Side-chain changes in a minibinder against MEP cytidylyltransferase

The target was 2-C-methyl-D-erythritol 4-phosphate (MEP) cytidylyltransferase from Bacillota, an enzyme of isoprenoid precursor synthesis. The site comprised an exposed strand edge and the helices around it, with hydrophobic patches lying among charged side chains.

Target sequence: MQRPFVTAVVTGAGLGTRMGHGKNKMLIEIDGGRVLQRALRALRRSGVFDAYVVVVKEDILETVKKDILPQVFGENFSRVTVCLGGPTRQDSVKMGLAHLPEETDIIAVHDGARPFVSTAVIQRCLSRVEQGDVDGAICVLPMKDTVKFVNEKGVIENTPNRAHLFSAQTPQMFTKSVLLDAYEKAIWEQIPITDDAQMVEIFGGKVATVEGDEANIKITTPMDLLFGERIVTEREDLDE

Starting binder, 68 residues: MRYRYRYEGRRGSYLAMARFYLELARRVASNPKISPEQKARRLAFKLERSLEYYGLYLGRGLRVRIRV

Here is the predicted structure of the unmutated complex.
């Protein structure tokens, strides 16, 4: 039985303007390592990916091509493509999907702003999809805070049962066929979405959850940089 | 560049997007759960987008409308 061909689509084109004017957060360093570079190294270290499509904004393209990719992938590398993203997250993922190797069986979409994803999380996601009873798998964390559903007037309408609420992380992994069919439907119906799992759910696909990792944070604010420095110190991971 | 990774420039990205919409059109055509009327409309949309991107790849601004 042949192992599936797994392609990572890494979205490094999201604007991180919350860190201040003109700074692309993908290049900001945490303990001497750039955010995007750490994310790519984490994916490569897992050993599960046969190809990578790295989607970036033009402002960091040359740094990614000339500096980050050679340092992560070197001479003995999997297939790697870098391309430009679009104005929205959905457009950037579409650009990544347009560059998939033909051989791709499973697509993993990962935020380039999540530099601390672990091999264990990546392997749990892939293993869950490989069981063959679902169309995709995503890593999640149980919600710690009470969540309120608030109406358009700013009044609390209800309090959902927190025991069934989870926050989504990446990677989010799907069979190629289901993800492309879901994107076709979402494009036609112009459905606003926040992640790729939502699209597959709307299409009627089955998406399972696996245990995420509290350290698998998305770097979006200056406070996240402080947490990132602590994560690096506590993990003592020499390969990062 | 000495490594075997590739950069897809603007023109190459237009070609990639043209092919992407063509693949989405193929998936619409092959999907038995989509009614024939919806197939015609969804195919027309995907093919129009595909040809417009291909026009950009060729250095031309194409506007395409398929009547269904």
């Amino acid at each position: 039985m042949q192992r599936p061909f797994v392609t990572a689509v890494v979205t490094g084109a999201g604007l991180g303007t919350r860190m201040g004017h003109g700074k692309n957060k993908m290049l900001i360093e945490i303990d001497g390592g750039r955010v995007l570079q750490r994310a790519l190294r984490a994916l490569r270290r897992s050993g599960v990916f046969d190809a990578y499509v790295v989607v970036v904004k033009e402002d960091i393209l040359e740094t990614v091509k000339k500096d980050i990719l050679p340092q992560v992938f070197g001479e003995n590398f999997s297939r790697v493509t870098v391309c430009l993203g679009g104005p929205t997250r959905q457009d950037s993922v579409k650009m990544g999907l347009a560059h998939l190797p033909e051989e791709t069986d499973i697509i993993a979409v990962h935020d380039g702003a999540r530099p601390f994803v672990s091999t264990a999380v990546i392997q749990r996601c892939l293993s869950r999809v490989e069981q063959g009873d679902v169309d995709g798998a995503i890593c999640v964390l149980p919600m710690k805070d009470t969540v309120k559903f608030v109406n358009e007037k700013g009044v609390i309408e209800n309090t959902p049962n927190r025991a069934h609420l989870f926050s989504a992380q990446t990677p989010q992994m799907f069979t190629k066929s289901v993800l492309l069919d879901a994107y076709e439907k979402a494009i036609w119906e112009q459905i606003p979405i926040t992640d790729d799992a939502q699209m597959v759910e709307i299409f009627g696909g089955k998406v399972a959850t696996v245990e995420g990792d509290e350290a698998n944070i998305k770097i979006t604010t200056p406070m996240d940089l402080l947490f990132g420095e602590r994560i690096v110190t506590e993990r003592e991971d020499l390969d990062e | 560049m000495r490594y075997r990774y590739r950069y897809e420039g603007r023109r190459g990205s237009y070609l990639a997007m043209a092919r992407f919409y063509l693949e989405l059109a193929r998936r619409v055509a092959s999907n038995p759960k989509i009614s024939p009327e919806q197939k015609a409309r969804r195919l027309a949309f995907k093919l129009e987008r595909s040809l417009e991107y291909y026009g950009l790849y060729l250095g031309r601004g194409l506007r395409v409308r398929i009547r269904v």

All structures and changes in binding described here were computed, and none was measured at the bench.

In the starting model, the binder's N-terminal loop ran along the target strand, with Arg6 and Glu8 making backbone hydrogen bonds to target Val80 and Val82. The binder's first helix set Phe20 against target Lys94, Leu97 and Ala98, and Arg27 against target Ser177, Leu180 and Asp181. Its second helix faced target Glu184 and Trp188. Each candidate was made from, and compared with, the best design so far, called the template.

The first candidate, Phe20Ile, was far less likely to bind, by the model. The phenyl ring had rested against target Lys94, Leu97 and Ala98, and without it the binder could not be placed reliably. A shorter, beta-branched side chain probably could not cover that patch, hydrophobic though it was.

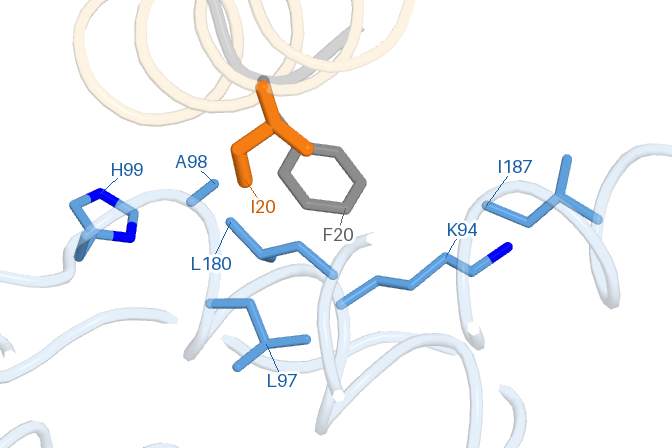
Phe20Ile overlaid on the template's pose, with the old side chain gray, the new one orange and target residues, including Lys94, Leu97 and Ala98, blue. Only one of the repeated predictions is pictured each time, with dashes for its possible hydrogen bonds; the discussion ignores those that don't recur across predictions.

Arg4Met, Tyr5Phe and Phe20Glu together made binding less likely in the model, which found no dependable arrangement for the complex. Binder Arg4 had only grazed target Phe77, while Tyr5 had hydrogen-bonded to the backbone of target Lys65 and lain against Leu69, Pro70 and Val80. A carboxylate on the largely nonpolar patch beneath binder Phe20 was a plausible cause, but the three effects could not be separated.

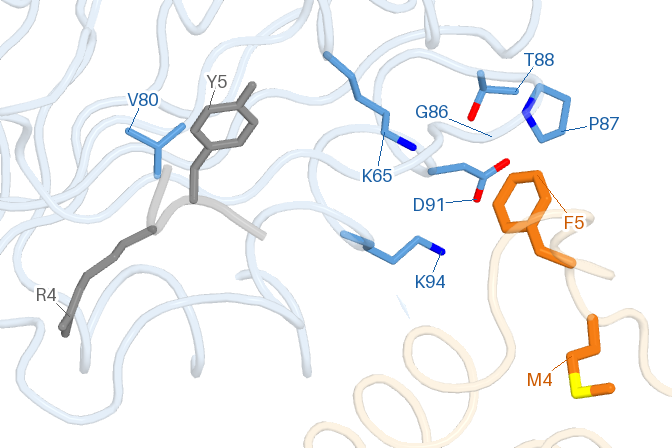
Tyr5Phe and Arg4Met overlaid on the template's pose, with target residues including Lys65 and Val80.

With Arg27Glu, the model judged binding far less likely and gave no trustworthy placement. The arginine had formed a salt bridge with target Asp181, hydrogen-bonded to the side chain and backbone of Ser177, and leaned on Leu180. Reversing the charge presumably turned attraction to the aspartate into repulsion.

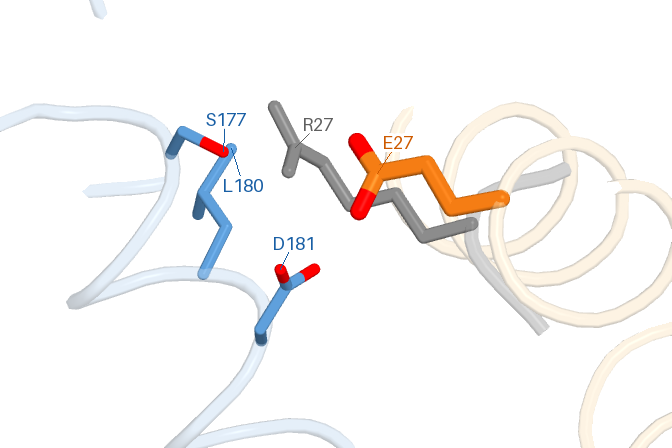
Arg27Glu in the template's pose, beside target Ser177, Leu180 and Asp181.

Gln38Glu, in the second helix, was more likely to bind, by the model, and became the template. Either side chain only brushed target Trp188, but contacts appeared elsewhere: binder Ser13 with target Met95, Met17 with target Lys94, and Phe45 with target Ile187. An acid near the start of an arginine-rich helix may have steadied it and helped the binder seat.

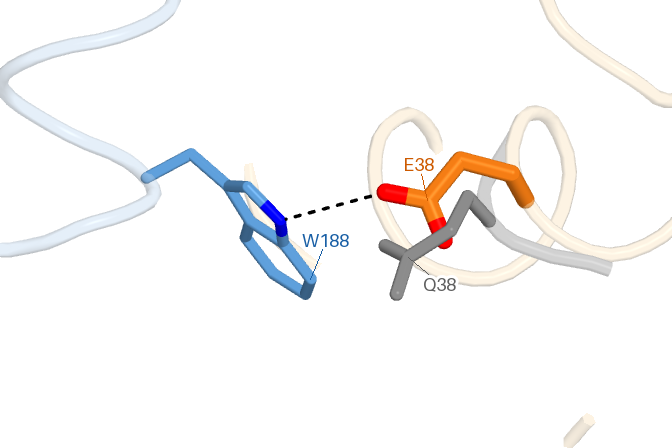
Gln38Glu beside target Trp188.

Tyr21Arg left the binder far less likely to bind, according to the model, and its position uncertain. In the template, this first-helix tyrosine lay against target Ile187. Arginine probably made a poor substitute for a ring on that aliphatic surface, and it added charge to an already basic binder.

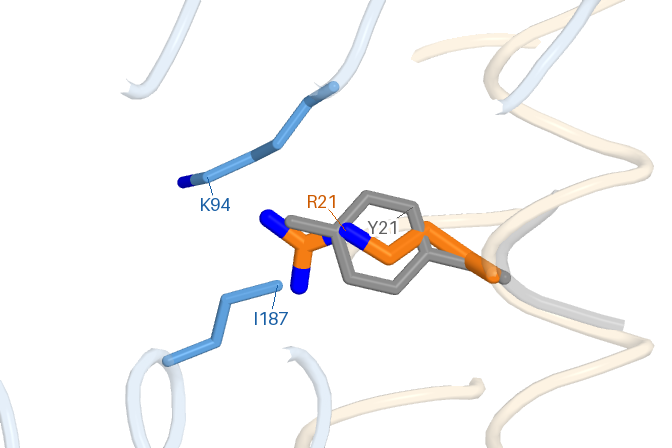
Tyr21Arg with target Lys94 and Ile187.

The next candidate carried Glu38Ile, and its predicted chance of binding fell sharply. No reliable complex emerged, which the glutamate's glancing contact with target Trp188 could not explain. The order of glutamate, then glutamine, then isoleucine would fit an exposed helical position that preferred a polar, ideally acidic, residue.

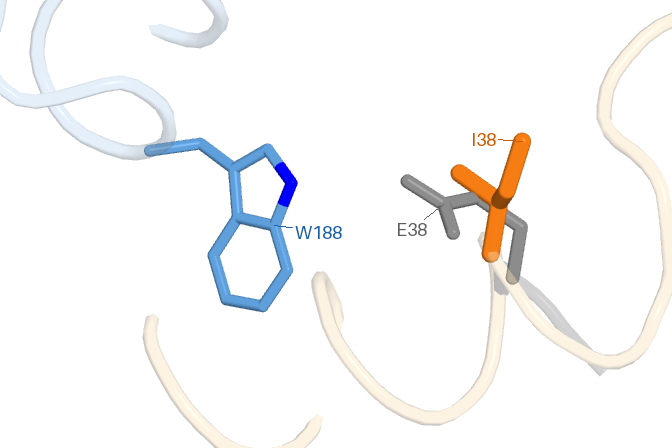
Glu38Ile superposed on the template's pose, near target Trp188.

Combining Tyr7Arg, Met17Phe and Phe45Tyr gave a candidate that the model found far less likely to bind and could not position with confidence. Binder Tyr7 had contacted target Leu61, Lys65 and Val82; Met17 had met target Lys94 and Met95; and Phe45 had covered target Ile187 and Trp188. With three parts of the interface altered at once, no single change could be blamed.

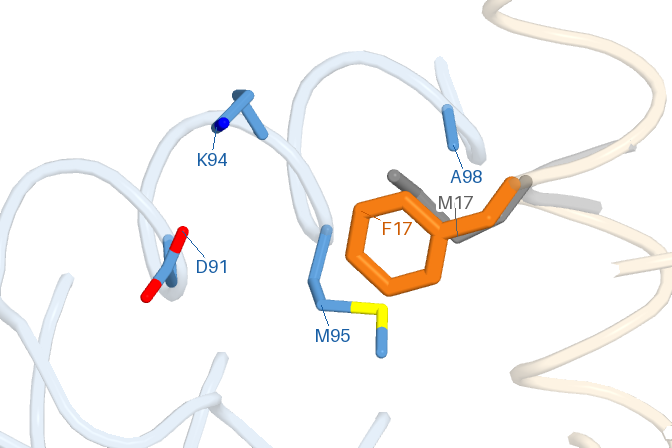
Met17Phe in the template's pose, with target Asp91, Lys94, Met95 and Ala98.

Arg42Ser was less likely to bind, by the model. The arginine had paired with target Glu184 in a salt bridge and lain along Trp188, whereas serine offered only a hydrogen bond to the Glu184 backbone. The first helix's contacts shifted too, with binder Tyr21 leaving target Ile187 to hydrogen-bond with Lys94. The new bonds apparently did not repay the lost charge and reach.

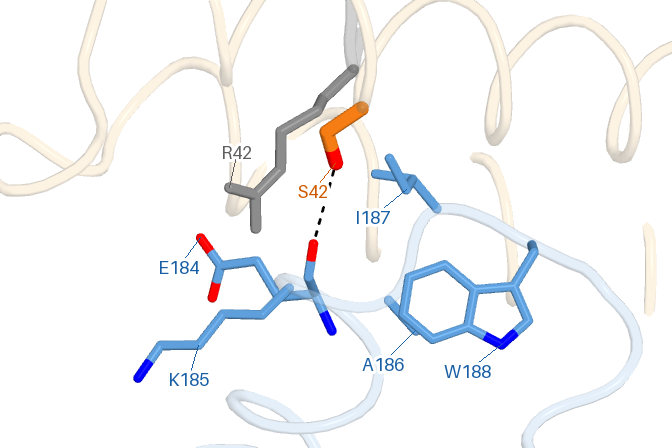
Arg42Ser with target residues Glu184 through Trp188.

At the same position, Arg42Val made predicted binding far less likely. Valine scarcely reached target Glu184, while binder Arg41 lost target Trp188 and binder Arg27 lost a hydrogen bond to target Ser177. Valine may have fared worse than serine because its side chain could make no polar bond at all.

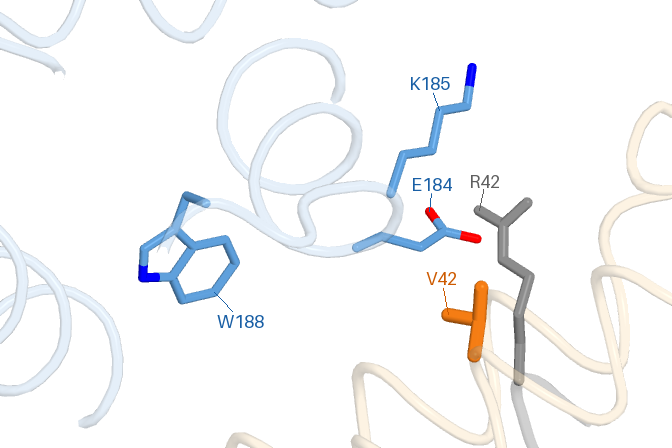
Arg42Val with target Glu184, Lys185 and Trp188.

A candidate with Tyr3Ile, Leu24Phe and Arg27Asp was far less likely to bind, by the model, and had no well-defined placement. Binder Tyr3 had only skimmed target Glu75 and Phe77, and Leu24 had touched target Glu184. Given the result for Arg27Glu, another acid facing target Asp181 was the natural suspect, although the bulkier ring at binder position 24 could have contributed.

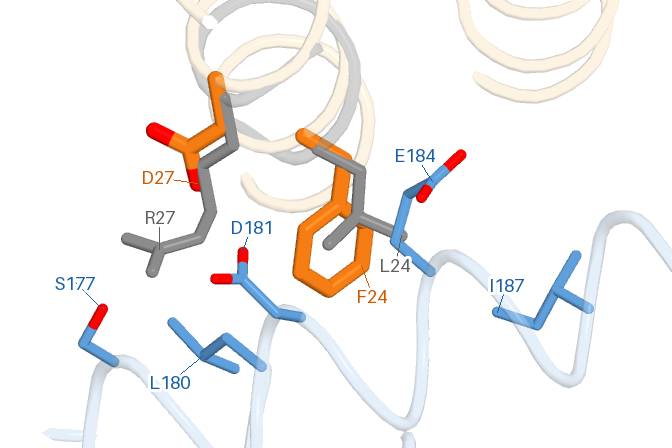
Arg27Asp and Leu24Phe in the template's pose, with target residues including Ser177, Asp181 and Glu184.

Phe45Asp raised the modelled likelihood of binding and joined Glu38 in the template. Phenylalanine had touched both target Ile187 and Trp188, and aspartate kept only the tryptophan. However, binder Arg49 now reached target Ile187 and binder Leu24 gained target Leu180, while binder Ser13 lost target Met95. The ring was evidently dispensable, and the acid may have balanced the basic residues on neighbouring turns of its own helix.

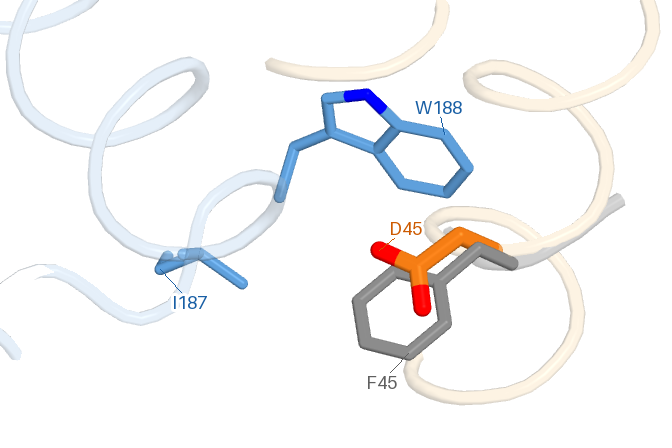
Phe45Asp with target Ile187 and Trp188.

On this template, Arg42His was far less likely to bind in the model's estimate. Histidine hydrogen-bonded to the backbone of target Glu184 and touched Lys185 and Ile187, but gave up the salt bridge and the contact with Trp188. Binder Arg27 gained a salt bridge to target Glu184 and lost a hydrogen bond to Ser177. A shorter, mostly neutral side chain seemed unable to replace arginine, despite its new contacts.

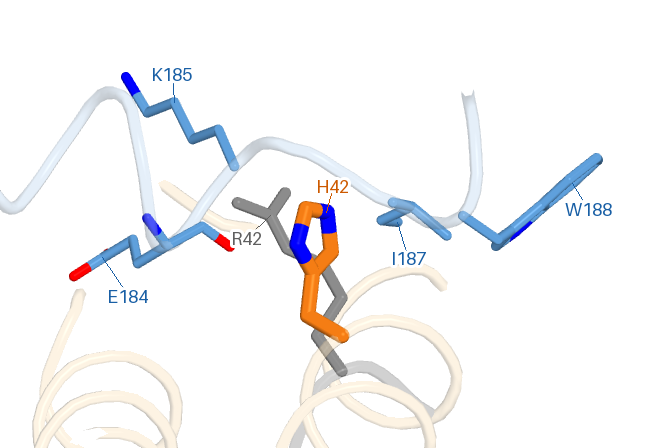
Arg42His with target Glu184, Lys185, Ile187 and Trp188.

Tyr7Val, Arg41Tyr and Leu43Val together made binding more likely, by the model, and all three passed into the template. Binder Val7 kept the tyrosine's contacts with target Leu61, Lys65 and Val82, and its neighbour Glu8 gained target Cys83. Binder Tyr41 lay against target Trp188 as the arginine had, and binder position 43 made no consistent contact before or after. Valine's preference for an extended backbone or the pairing of aromatic rings could have helped, but neither change was tested alone.

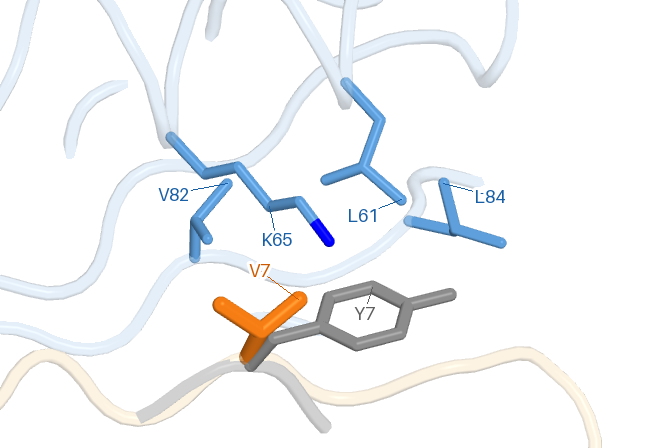
Tyr7Val with target Leu61, Lys65, Val82 and Leu84.

Tyr3Ile by itself was predicted to be about as likely to bind as the template, and was not kept. Tyrosine had touched target Glu75, whereas isoleucine met Phe77 and Ser78. This end of the binder's loop appeared able to trade one peripheral contact for another.

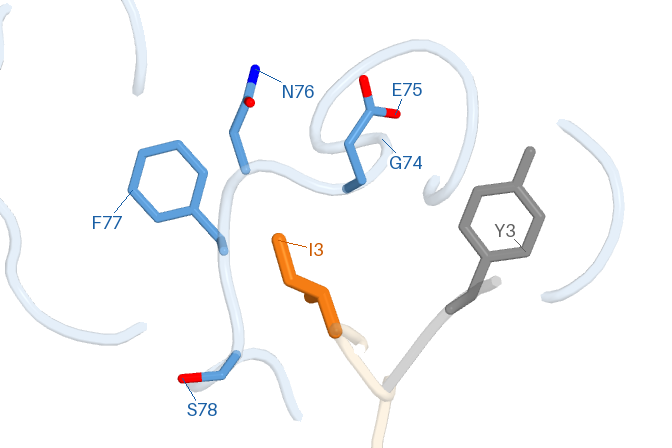
Tyr3Ile, with the template overlaid on the new pose, near target Glu75, Phe77 and Ser78.

Lys46Asn left the modelled chance of binding essentially unchanged, so the template stood. Lysine had made a salt bridge with target Glu184 and touched Ile187; asparagine hydrogen-bonded to Glu184 instead, and binder Tyr21 lost target Ile187. The charge was perhaps expendable because binder Arg42 still paired with the same glutamate.

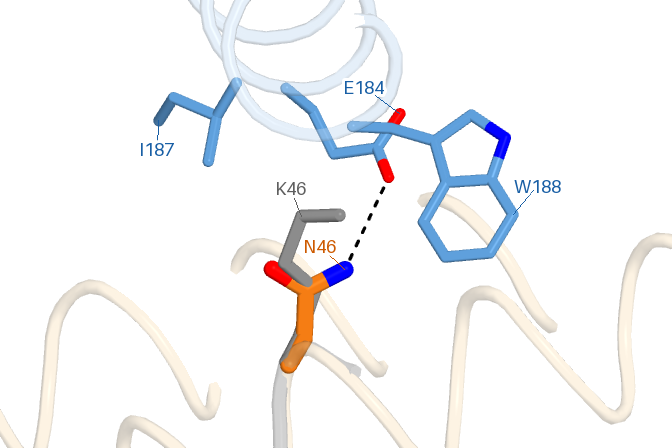
Lys46Asn with target Glu184, Ile187 and Trp188.

With Tyr3Phe, Phe20His and Tyr41Asn, binding became far less likely, by the model, and no convincing complex formed. Binder position 3 had tolerated isoleucine, so suspicion fell on the other two changes. Histidine brought a polar ring to the position facing target Leu97 and Ala98, and asparagine removed the ring beside target Trp188. Their shares of the loss remained unknown.

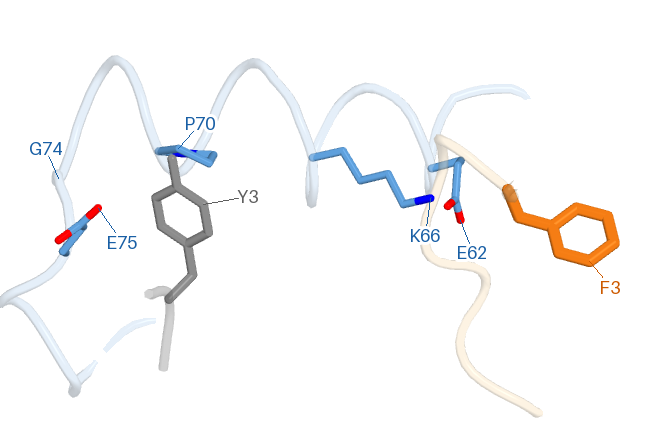
Tyr3Phe in the template's pose, with target residues including Pro70, Gly74 and Glu75.

Arg42Lys was far less likely to bind, by the model. Lysine kept both the salt bridge to target Glu184 and the contact with Trp188, so its own contacts did not explain the drop. Among other shifts, binder Arg27 lost a hydrogen bond to target Ser177 and binder Asp45 lost target Trp188. Arginine's flat guanidinium group may have set a geometry that charge alone could not.

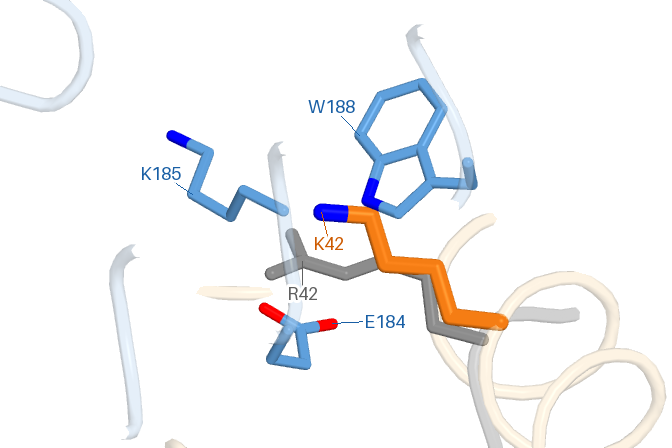
Arg42Lys with target Glu184, Lys185 and Trp188.

The best design overall carried Tyr7Val, Gln38Glu, Arg41Tyr, Leu43Val and Phe45Asp. By the model, it was far more likely to bind than the starting binder, and its interface was predicted with confidence.

Final sequence: MRYRYRVEGRRGSYLAMARFYLELARRVASNPKISPEEKAYRVADKLERSLEYYGLYLGRGLRVRIRV

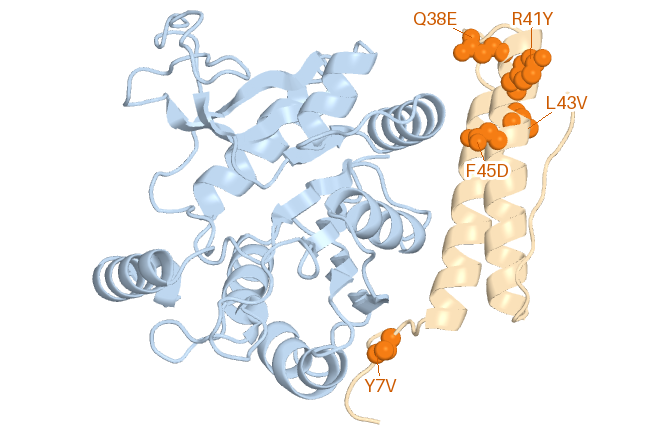
The whole final complex, with the target pale blue, the binder pale orange and the side chains that differ from the start as orange spheres.

The predictions favored a binder that paired its backbone with target Val80 and Val82 and kept four side chains: Phe20 on target Lys94, Leu97 and Ala98; Tyr21 by target Ile187; Arg27 at target Ser177 and Asp181; and Arg42 at target Glu184 and Trp188. In the binder, they argued against a branched aliphatic residue, and probably a polar one, at position 20, arginine at 21, an acid at 27, and every replacement tried at 42, even lysine.

Around those anchors, the predictions favored acids at binder positions 38 and 45, and disfavored isoleucine at 38. Valines at 7 and 43 and tyrosine at 41 were favored as a set. There was more freedom at binder position 3, which accepted isoleucine, and at 46, where a neutral hydrogen-bonding partner for target Glu184 served about as well as lysine.